The target was a HEAT repeat domain-containing protein from Streptomyces, possibly a single domain of it: MPELTQPTEELISSTYAEDAPRIPDPVRHFIEKITFATPEEILPALRGAVAEDWTAIPVWARNLAFRLACLQRPDDPELLREAAADLLSFGPDRDHFAEDLKARAARLDG

The starting binder was an antibody Fv: VH: QVQLVQSGAEVKKPGSSVKVSCKASGGTLPSNVAHWVRQAPGQGLEWIGRINIKRGSTNYNQKFKGRATITADKSTSTAYMELSSLRSEDTAVYYCARFVYLYLDSRDYWGQGTLVTVSS VL: QIQLTQSPSSLSASVGDRVTITCSASSSEGSVYWYQQKPGKAPKAWIYYYSNLYSGVPSRFSGSGSGTDYTLTISSLQPEDFATYYCQQFYQPYVTFGGGTKVEIK

Predicted starting complex, target first:
């Protein structure tokens, strides 16, 4: 099983230098690992990092993680609701996507 | 019940430093991040900075960078905020806080506040 | 560097009035929280993710948002609602508060 814990921690501990004109190594490494990861690898790493310090994970990384997990488990209503809750943290303009996920979860319950 | 307990009030002269402590008591808090916020008399809330107690990493409001130093002792779950080169406008109540992300059963925790008075 | 512009800075109202407080954020990357603070007390969490009431908050309170503009509304002001209200935004890793709105008895 690909281990996402270390790539996630490397991303979280990235320094100011990650604003350099090329993609910083921790960002590239995270993307390379998560692209081929399963929800069983993605979700424990994401939930663990969020529980420690939810503000340390970049918004794009949380969004990517949830999107990849939901693509692989499109019929998991609890996952869809969790992804929707995270989208609501971005402010009202993205709430349409969160409501779509919640509507899909409700149809699956039903 | 879990509480954030802060050190007592302090009176300081201009140019000196103050160090305020904040300890979690009565249980385990869901967040490892301590925030510091101040409020001058009759004024609004002002964020100073934060520390991840487990990792030691810090972030500061630019206004306080160079004067504020936030540290922690993870063995005692205690955060500290030191403010140097004090001026009279630093007179305020200083709060520590733990903000919790919602889907982890969110609840904010605030300390009782520490009054720091800077006067000649 | 994010900014929250809160208005009005104060208002006077009577019991039973509808009260609206606004908060304008410079960033759309985080939602807004609302806090109630009474004199001599630490702020209390009141509304999260711009529209959700914390447990114990009366239903006469509501929140809304569009773009970067957020509002807190009290549908029928009660004596215990006279306080100062602050908006707050998390913009990783930073936190910013609005200037506050003091709601006073008329």
């Amino acid at each position: 099983m690909p281990e996402l814990t270390q790539p996630t921690e490397e991303l979280i501990s990235s320094t100011y230098a990650e604003d350099a004109p090329r993609i910083p190594d921790p960002v590239r490494h995270f993307i390379e690992k998560i692209t081929f990861a399963t929800p069983e690898e993605i979700l424990p790493a994401l939930r663990g990092a969020v529980a420690e310090d939810w503000t340390a994970i970049p918004v794009w990384a949380r969004n990517l993680a949830f999107r990849l997990a939901c693509l692989q488990r499109p019929d998991d209503p609890e996952l869809l609701r969790e992804a929707a809750a995270d989208l609501l943290s971005f402010g009202p303009d993205r709430d349409h996507f969160a409501e779509d996920l919640k509507a899909r979860a409700a149809r699956l319950d039903g | 019940q879990v509480q954030l307990v802060q050190s007592g009030a302090e009176v300081k002269k201009p140019g000196s430093s103050v160090k305020v402590s904040c300890k979690a008591s009565g249980g385990t808090l869901p967040s490892n991040v301590a925030h510091w916020v101040r409020q001058a008399p009759g004024q609004g809330l002002e964020w100073i900075g934060r520390i991840n107690i487990k990792r030691g990493s810090t972030n500061y409001n630019q206004k306080f960078k160079g004067r504020a130093t936030i540290t922690a002792d993870k063995s005692t779950s205690t955060a500290y905020m030191e403010l140097s080169s004090l001026r009279s406008e630093d007179t305020a109540v200083y709060y520590c806080a733990r903000f919790v992300y919602l889907y982890l059963d969110s609840r904010d925790y605030w300390g009782q506040g520490t009054l720091v008075t800077v006067s000649s | 560097q994010i900014q929250l512009t809160q208005s009005p800075s104060s208002l006077s109202a009577s019991v039973g009035d509808r009260v609206t407080i606004t908060c304008s954020a410079s960033s759309s990357e985080g939602s807004v929280y609302w806090y109630q603070q009474k004199p001599g007390k630490a702020p209390k969490a009141w509304i999260y993710y711009y529209s959700n009431l914390y447990s114990g908050v009366p239903s006469r309170f509501s929140g809304s948002g569009s773009g970067t503009d957020y509002t807190l509304t009290i549908s029928s002001l009660q004596p215990e609602d006279f306080a100062t209200y602050y908006c707050q935004q998390f913009y990783q890793p930073y936190v910013t508060f609005g200037g506050g709105t003091k709601v006073e008895i008329k």

The site centred on two target stretches, V50 to A56 and D86 to D95, both mixing helix and loop. VH offered arginines to acidic E52 and D53, VL lay along L88, S89 and P92, and both chains touched W54. Binder residues here carry VH or VL and are numbered sequentially along each chain; unprefixed residues belong to the target. All structures and binding effects below were computed rather than measured.

## Candidate 1

VH Y101M, VL S31E and VL F90V were predicted to impair binding, so the starting design remained the incumbent. The candidate could not be placed reliably on the target. It lacked both aromatic rings that had packed against W54, a plausible cost.

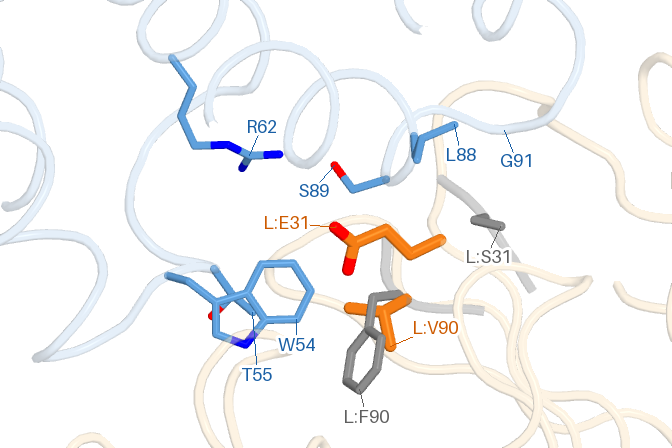
VL S31E and VL F90V overlaid on the earlier pose near W54, T55 and S89, with old side chains gray, new ones orange and target residues blue. Each close-up shows one of several predicted models, with close polar atoms joined by dashes; the text follows the consensus of the predictions, so the two can differ.

## Candidate 2

With VH Y101R and VL Y50R, the modelled interface improved, and both mutations were kept. VL R50 replaced a hydrogen bond to D95 with a salt bridge and also bonded to the backbone of L88 and F90. Arginine's charge and multiple donors probably suited this loop. VH R101 still touched W54 but gave up the hydrogen bond to D86, leaving its own contribution unclear.

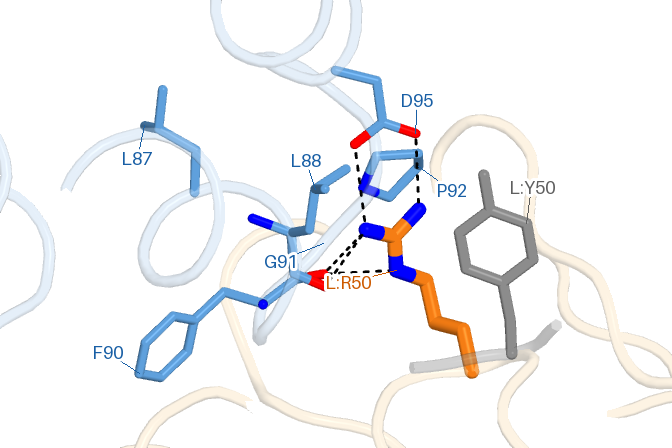
VL Y50R beside L88, F90, P92 and D95.

## Candidate 3

VH K54N with VL F90K was inferior by the score. VH position 54 only grazed E52 either way, whereas the new VL lysine lost the phenylalanine's packing on W54. A flexible, charged chain was probably a poor substitute for that ring.

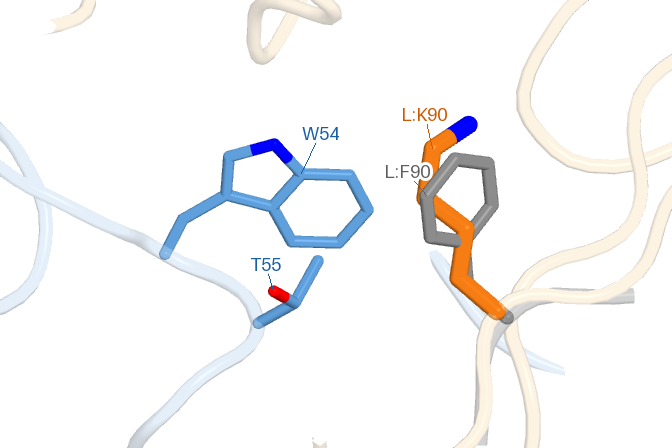
VL F90K beside W54 and T55.

## Candidate 4

VH R101S, VH Y103D and VL Y49L were predicted to impair binding. The serine still touched W54, while the leucine traded W54 for L88. VH Y103 had packed on E82 and A85, but aspartate found no stable partner, perhaps repelled by that acidic helix.

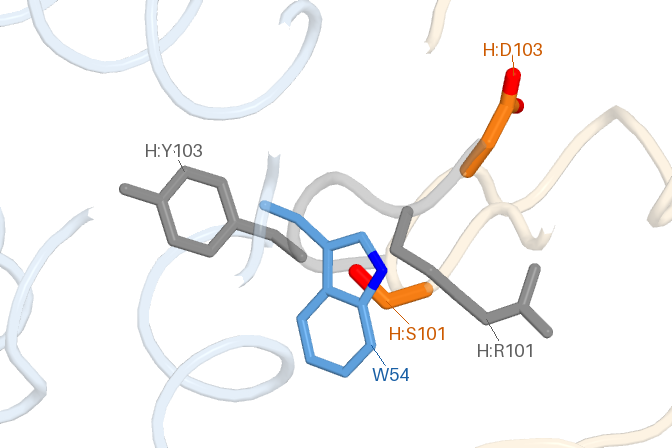
VH Y103D and VH R101S with W54, the old binder overlaid on the new pose.

## Candidate 5

After VH V33A, VH N52W and VL E29M, the modelled interface deteriorated sharply. No dependable pose emerged, so explanations are tentative. Methionine could not reproduce VL E29's salt bridge to R94, alanine offered D53 less surface, and tryptophan may have crowded E52 and D53.

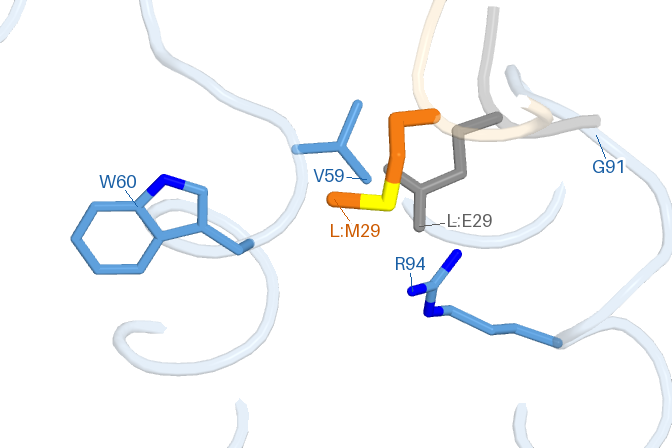
VL E29M with V59, W60, G91 and R94.

## Candidate 6

VH R101M, VL E29V and VL Q92F proved inferior by the score. The candidate's placement was uncertain. Its nonpolar replacements could supply neither the salt bridge to R94 nor VL Q92's side-chain hydrogen bond to the A56 backbone.

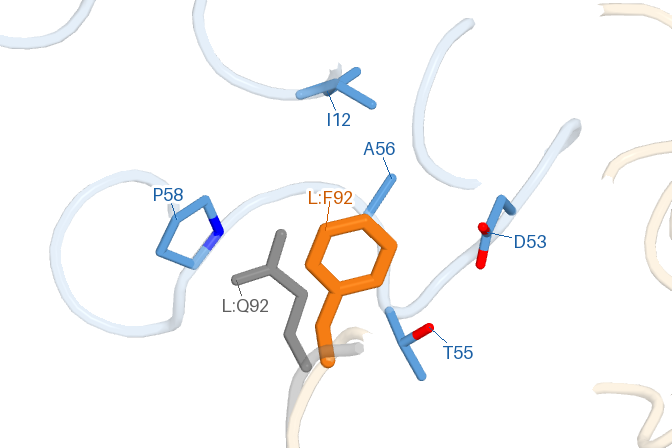
VL Q92F overlaid on the earlier pose near T55, A56 and P58.

## Candidate 7

VH P30R and VL Q92G were predicted to improve binding and joined the incumbent. VH position 30 stayed at the fringe of A51. VL G92 gave up the bond to A56 but bonded to T55 through its own backbone, possibly helped by glycine's flexibility. Elsewhere, VH Y103 gained a hydrogen bond to E78. Neither mutation was tested alone.

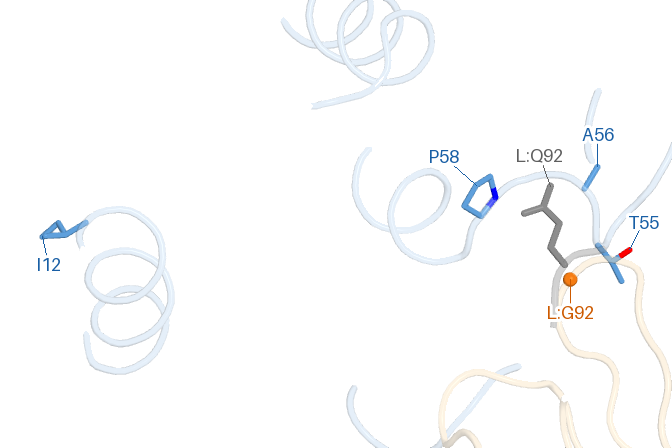
VL Q92G near I12, T55, A56 and P58.

## Candidate 8

The combination of VH V33I, VL R50N and VL F90I made the modelled interface deteriorate. The isoleucines preserved packing on D53 and W54, though not T55. The likelier cost was at VL position 50, where the shorter, neutral asparagine lost the D95 salt bridge and the bonds to the L88 and F90 backbone.

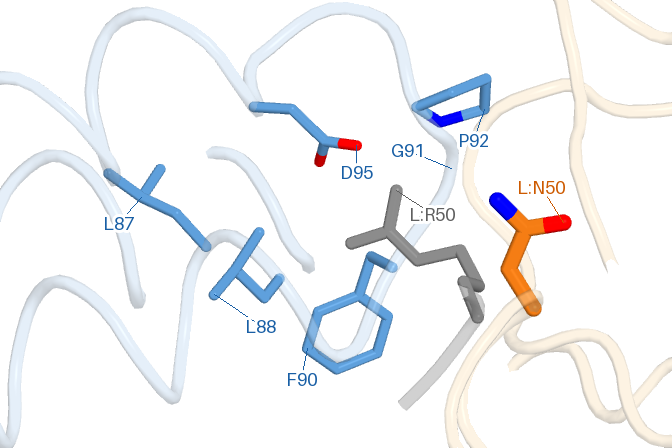
VL R50N with L88, F90, P92 and D95.

## Candidate 9

VH R55K, VH Y103N and VL Y49N were predicted to impair binding severely. Lysine touched E52 without the former salt bridge, and VH N103 lost the tyrosine's hold on E78, R81, E82 and A85. VL N49 still met S89, suggesting that the VH losses mattered more.

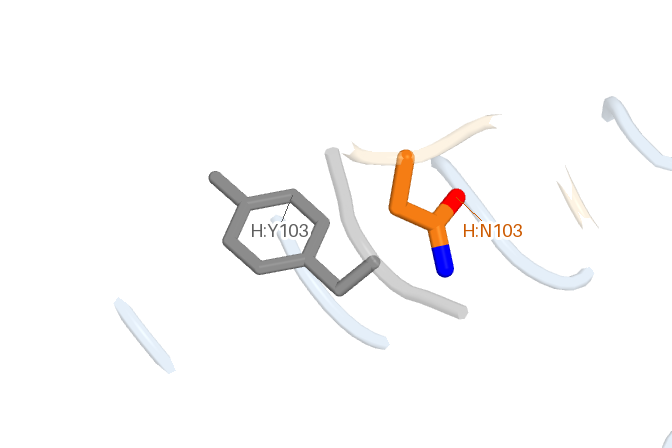
VH Y103N, the old binder overlaid on the new pose, with no target residue near enough to draw.

## Candidate 10

VL G30A plus VL G92D was inferior by the score. The glycines' backbone hydrogen bonds, to G91 and T55 respectively, both disappeared, as did VH R55's salt bridge to E52. Even small side chains may have disturbed these close backbone approaches.

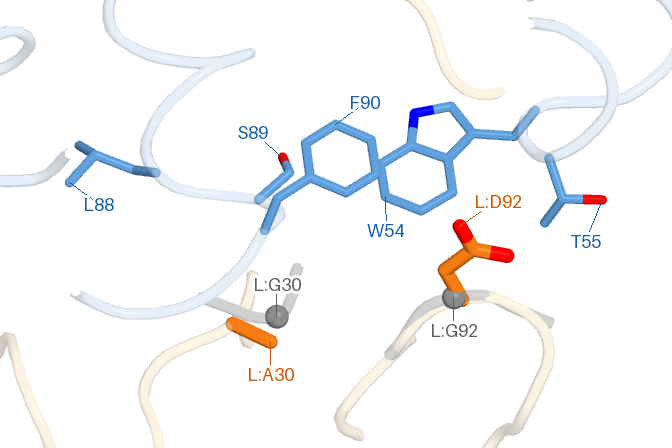
VL G30A and VL G92D near T55, L88 and S89, the old binder overlaid on the new pose.

## Candidate 11

With VH R50K and VH R55K, the modelled interface deteriorated. VH K50 kept the D53 salt bridge but lost the hydrogen bond to T55, while VH K55 paired with E9 instead of E52. Charge was unchanged, so arginine's reach and broader bonding group probably mattered.

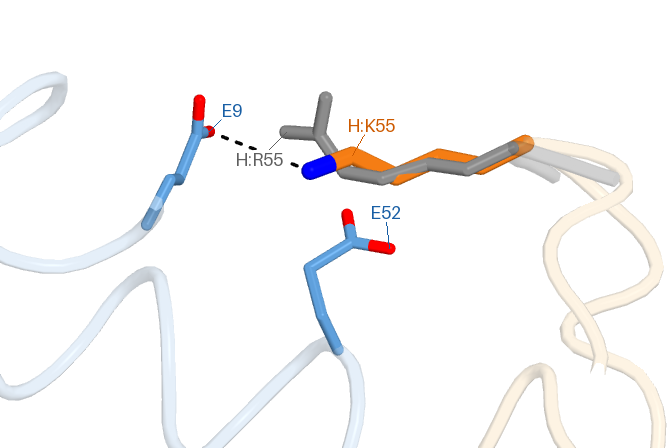
VH R55K with E9 and E52, the old binder overlaid on the new pose.

## Candidate 12

VH N32L and VH R55Y were predicted to impair binding. Leucine still packed on E52 and bonded to it backbone to backbone. Tyrosine lost the E52 salt bridge and merely brushed E9, again suggesting a preference for arginine there.

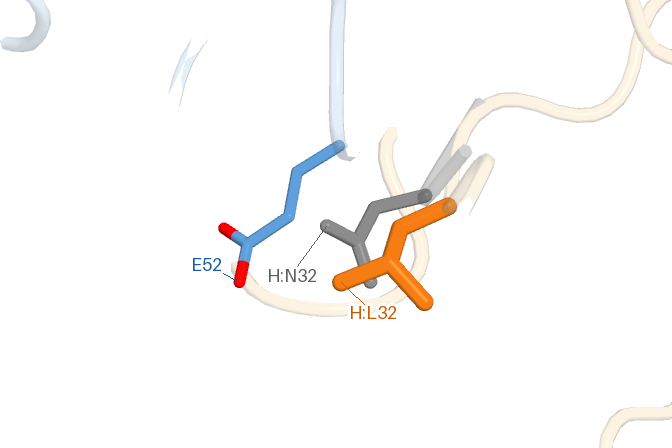
VH N32L beside E52, the old binder overlaid on the new pose.

## Candidate 13

VL S28Q with VL S31M was far inferior by the score. Both larger residues added packing, but VL S31's hydrogen bond to S89 vanished, along with VL G30's bond to G91 and VL Y70's contact with P92. Extra bulk may have displaced the loop, although the contacts do not readily explain so large a drop.

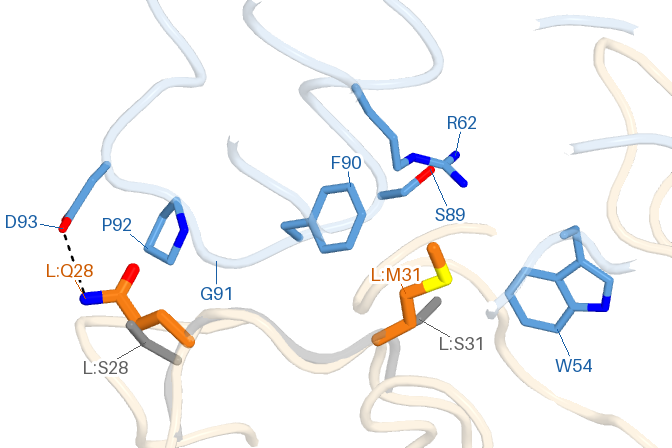
VL S31M and VL S28Q near W54, S89, G91 and D93, the old binder overlaid on the new pose.

## Candidate 14

With VH N32S, VH F99I and VL Y49F, the modelled interface improved, giving a new incumbent. VH S32 held E52 through its backbone. VH I99 made a backbone hydrogen bond to W54, which its predecessor had scarcely reached, and VL F49 added packing on that tryptophan. VH R101 gained a salt bridge to D86, despite nearing positively charged R62. A closer fit around W54 may explain the joint gain.

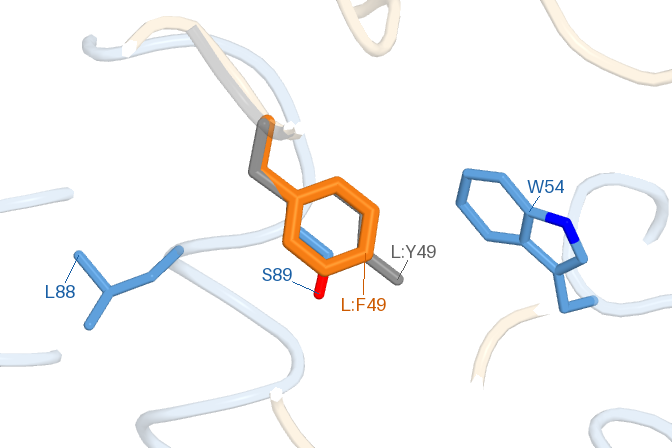
VL Y49F near W54, L88 and S89, the old binder overlaid on the new pose.

## Candidate 15

VL E29S and the reversion VL F49Y were predicted to impair binding, so the incumbent stood. Serine lost the backbone bond to G91, and tyrosine no longer packed on W54. The VH I99 bond to W54 and VH R101 bridge to D86 also went. The restored hydroxyl may have disturbed that cluster, though its effect was not isolated.

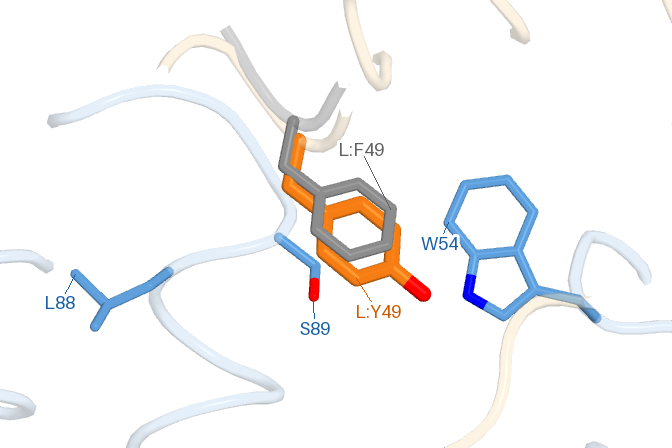
VL F49Y beside W54, L88 and S89.

## What the predictions favored

Candidate 14 was the best overall, far superior to the start by the score, with a moderately confident predicted interface. It carried VH P30R, VH N32S, VH F99I, VH Y101R, VL Y49F, VL Y50R and VL Q92G.

Its sequences were: VH: QVQLVQSGAEVKKPGSSVKVSCKASGGTLRSSVAHWVRQAPGQGLEWIGRINIKRGSTNYNQKFKGRATITADKSTSTAYMELSSLRSEDTAVYYCARIVRLYLDSRDYWGQGTLVTVSS VL: QIQLTQSPSSLSASVGDRVTITCSASSSEGSVYWYQQKPGKAPKAWIYFRSNLYSGVPSRFSGSGSGTDYTLTISSLQPEDFATYYCQQFYGPYVTFGGGTKVEIK

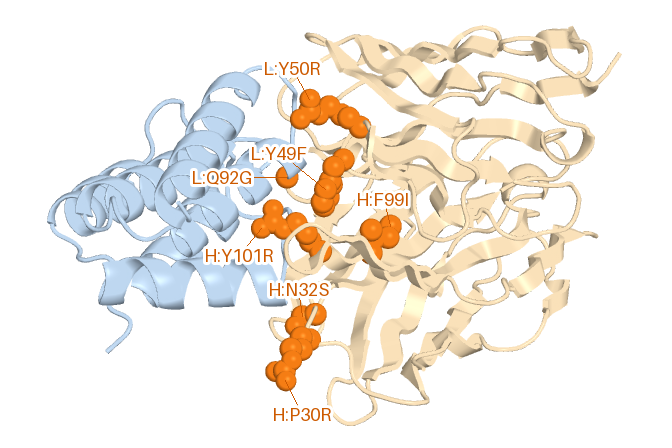
The whole final complex, target pale blue and binder pale orange, with side chains that differ from the start as orange spheres.

Because mutations came in groups, preferences at single positions remain inferences. The predictions favored arginines facing the target's acids: VH R50 at D53, VH R55 at E9 and E52, VH R101 at D86, and VL R50 at D95. Around W54, they favored aromatic packing from VL F49 and VL F90, with a backbone bond from VH I99, while VH Y103 supplied a ring against the helix at E82. Small residues suited the close approaches to target loops: VL G30 at G91, VL S31 at S89 and VL G92 at T55.

The changes to avoid, on these predictions, were replacing those arginines, even with lysine, removing the rings at VL 49, VL 90 or VH 103, giving up VL E29, and adding bulk at the small loop positions.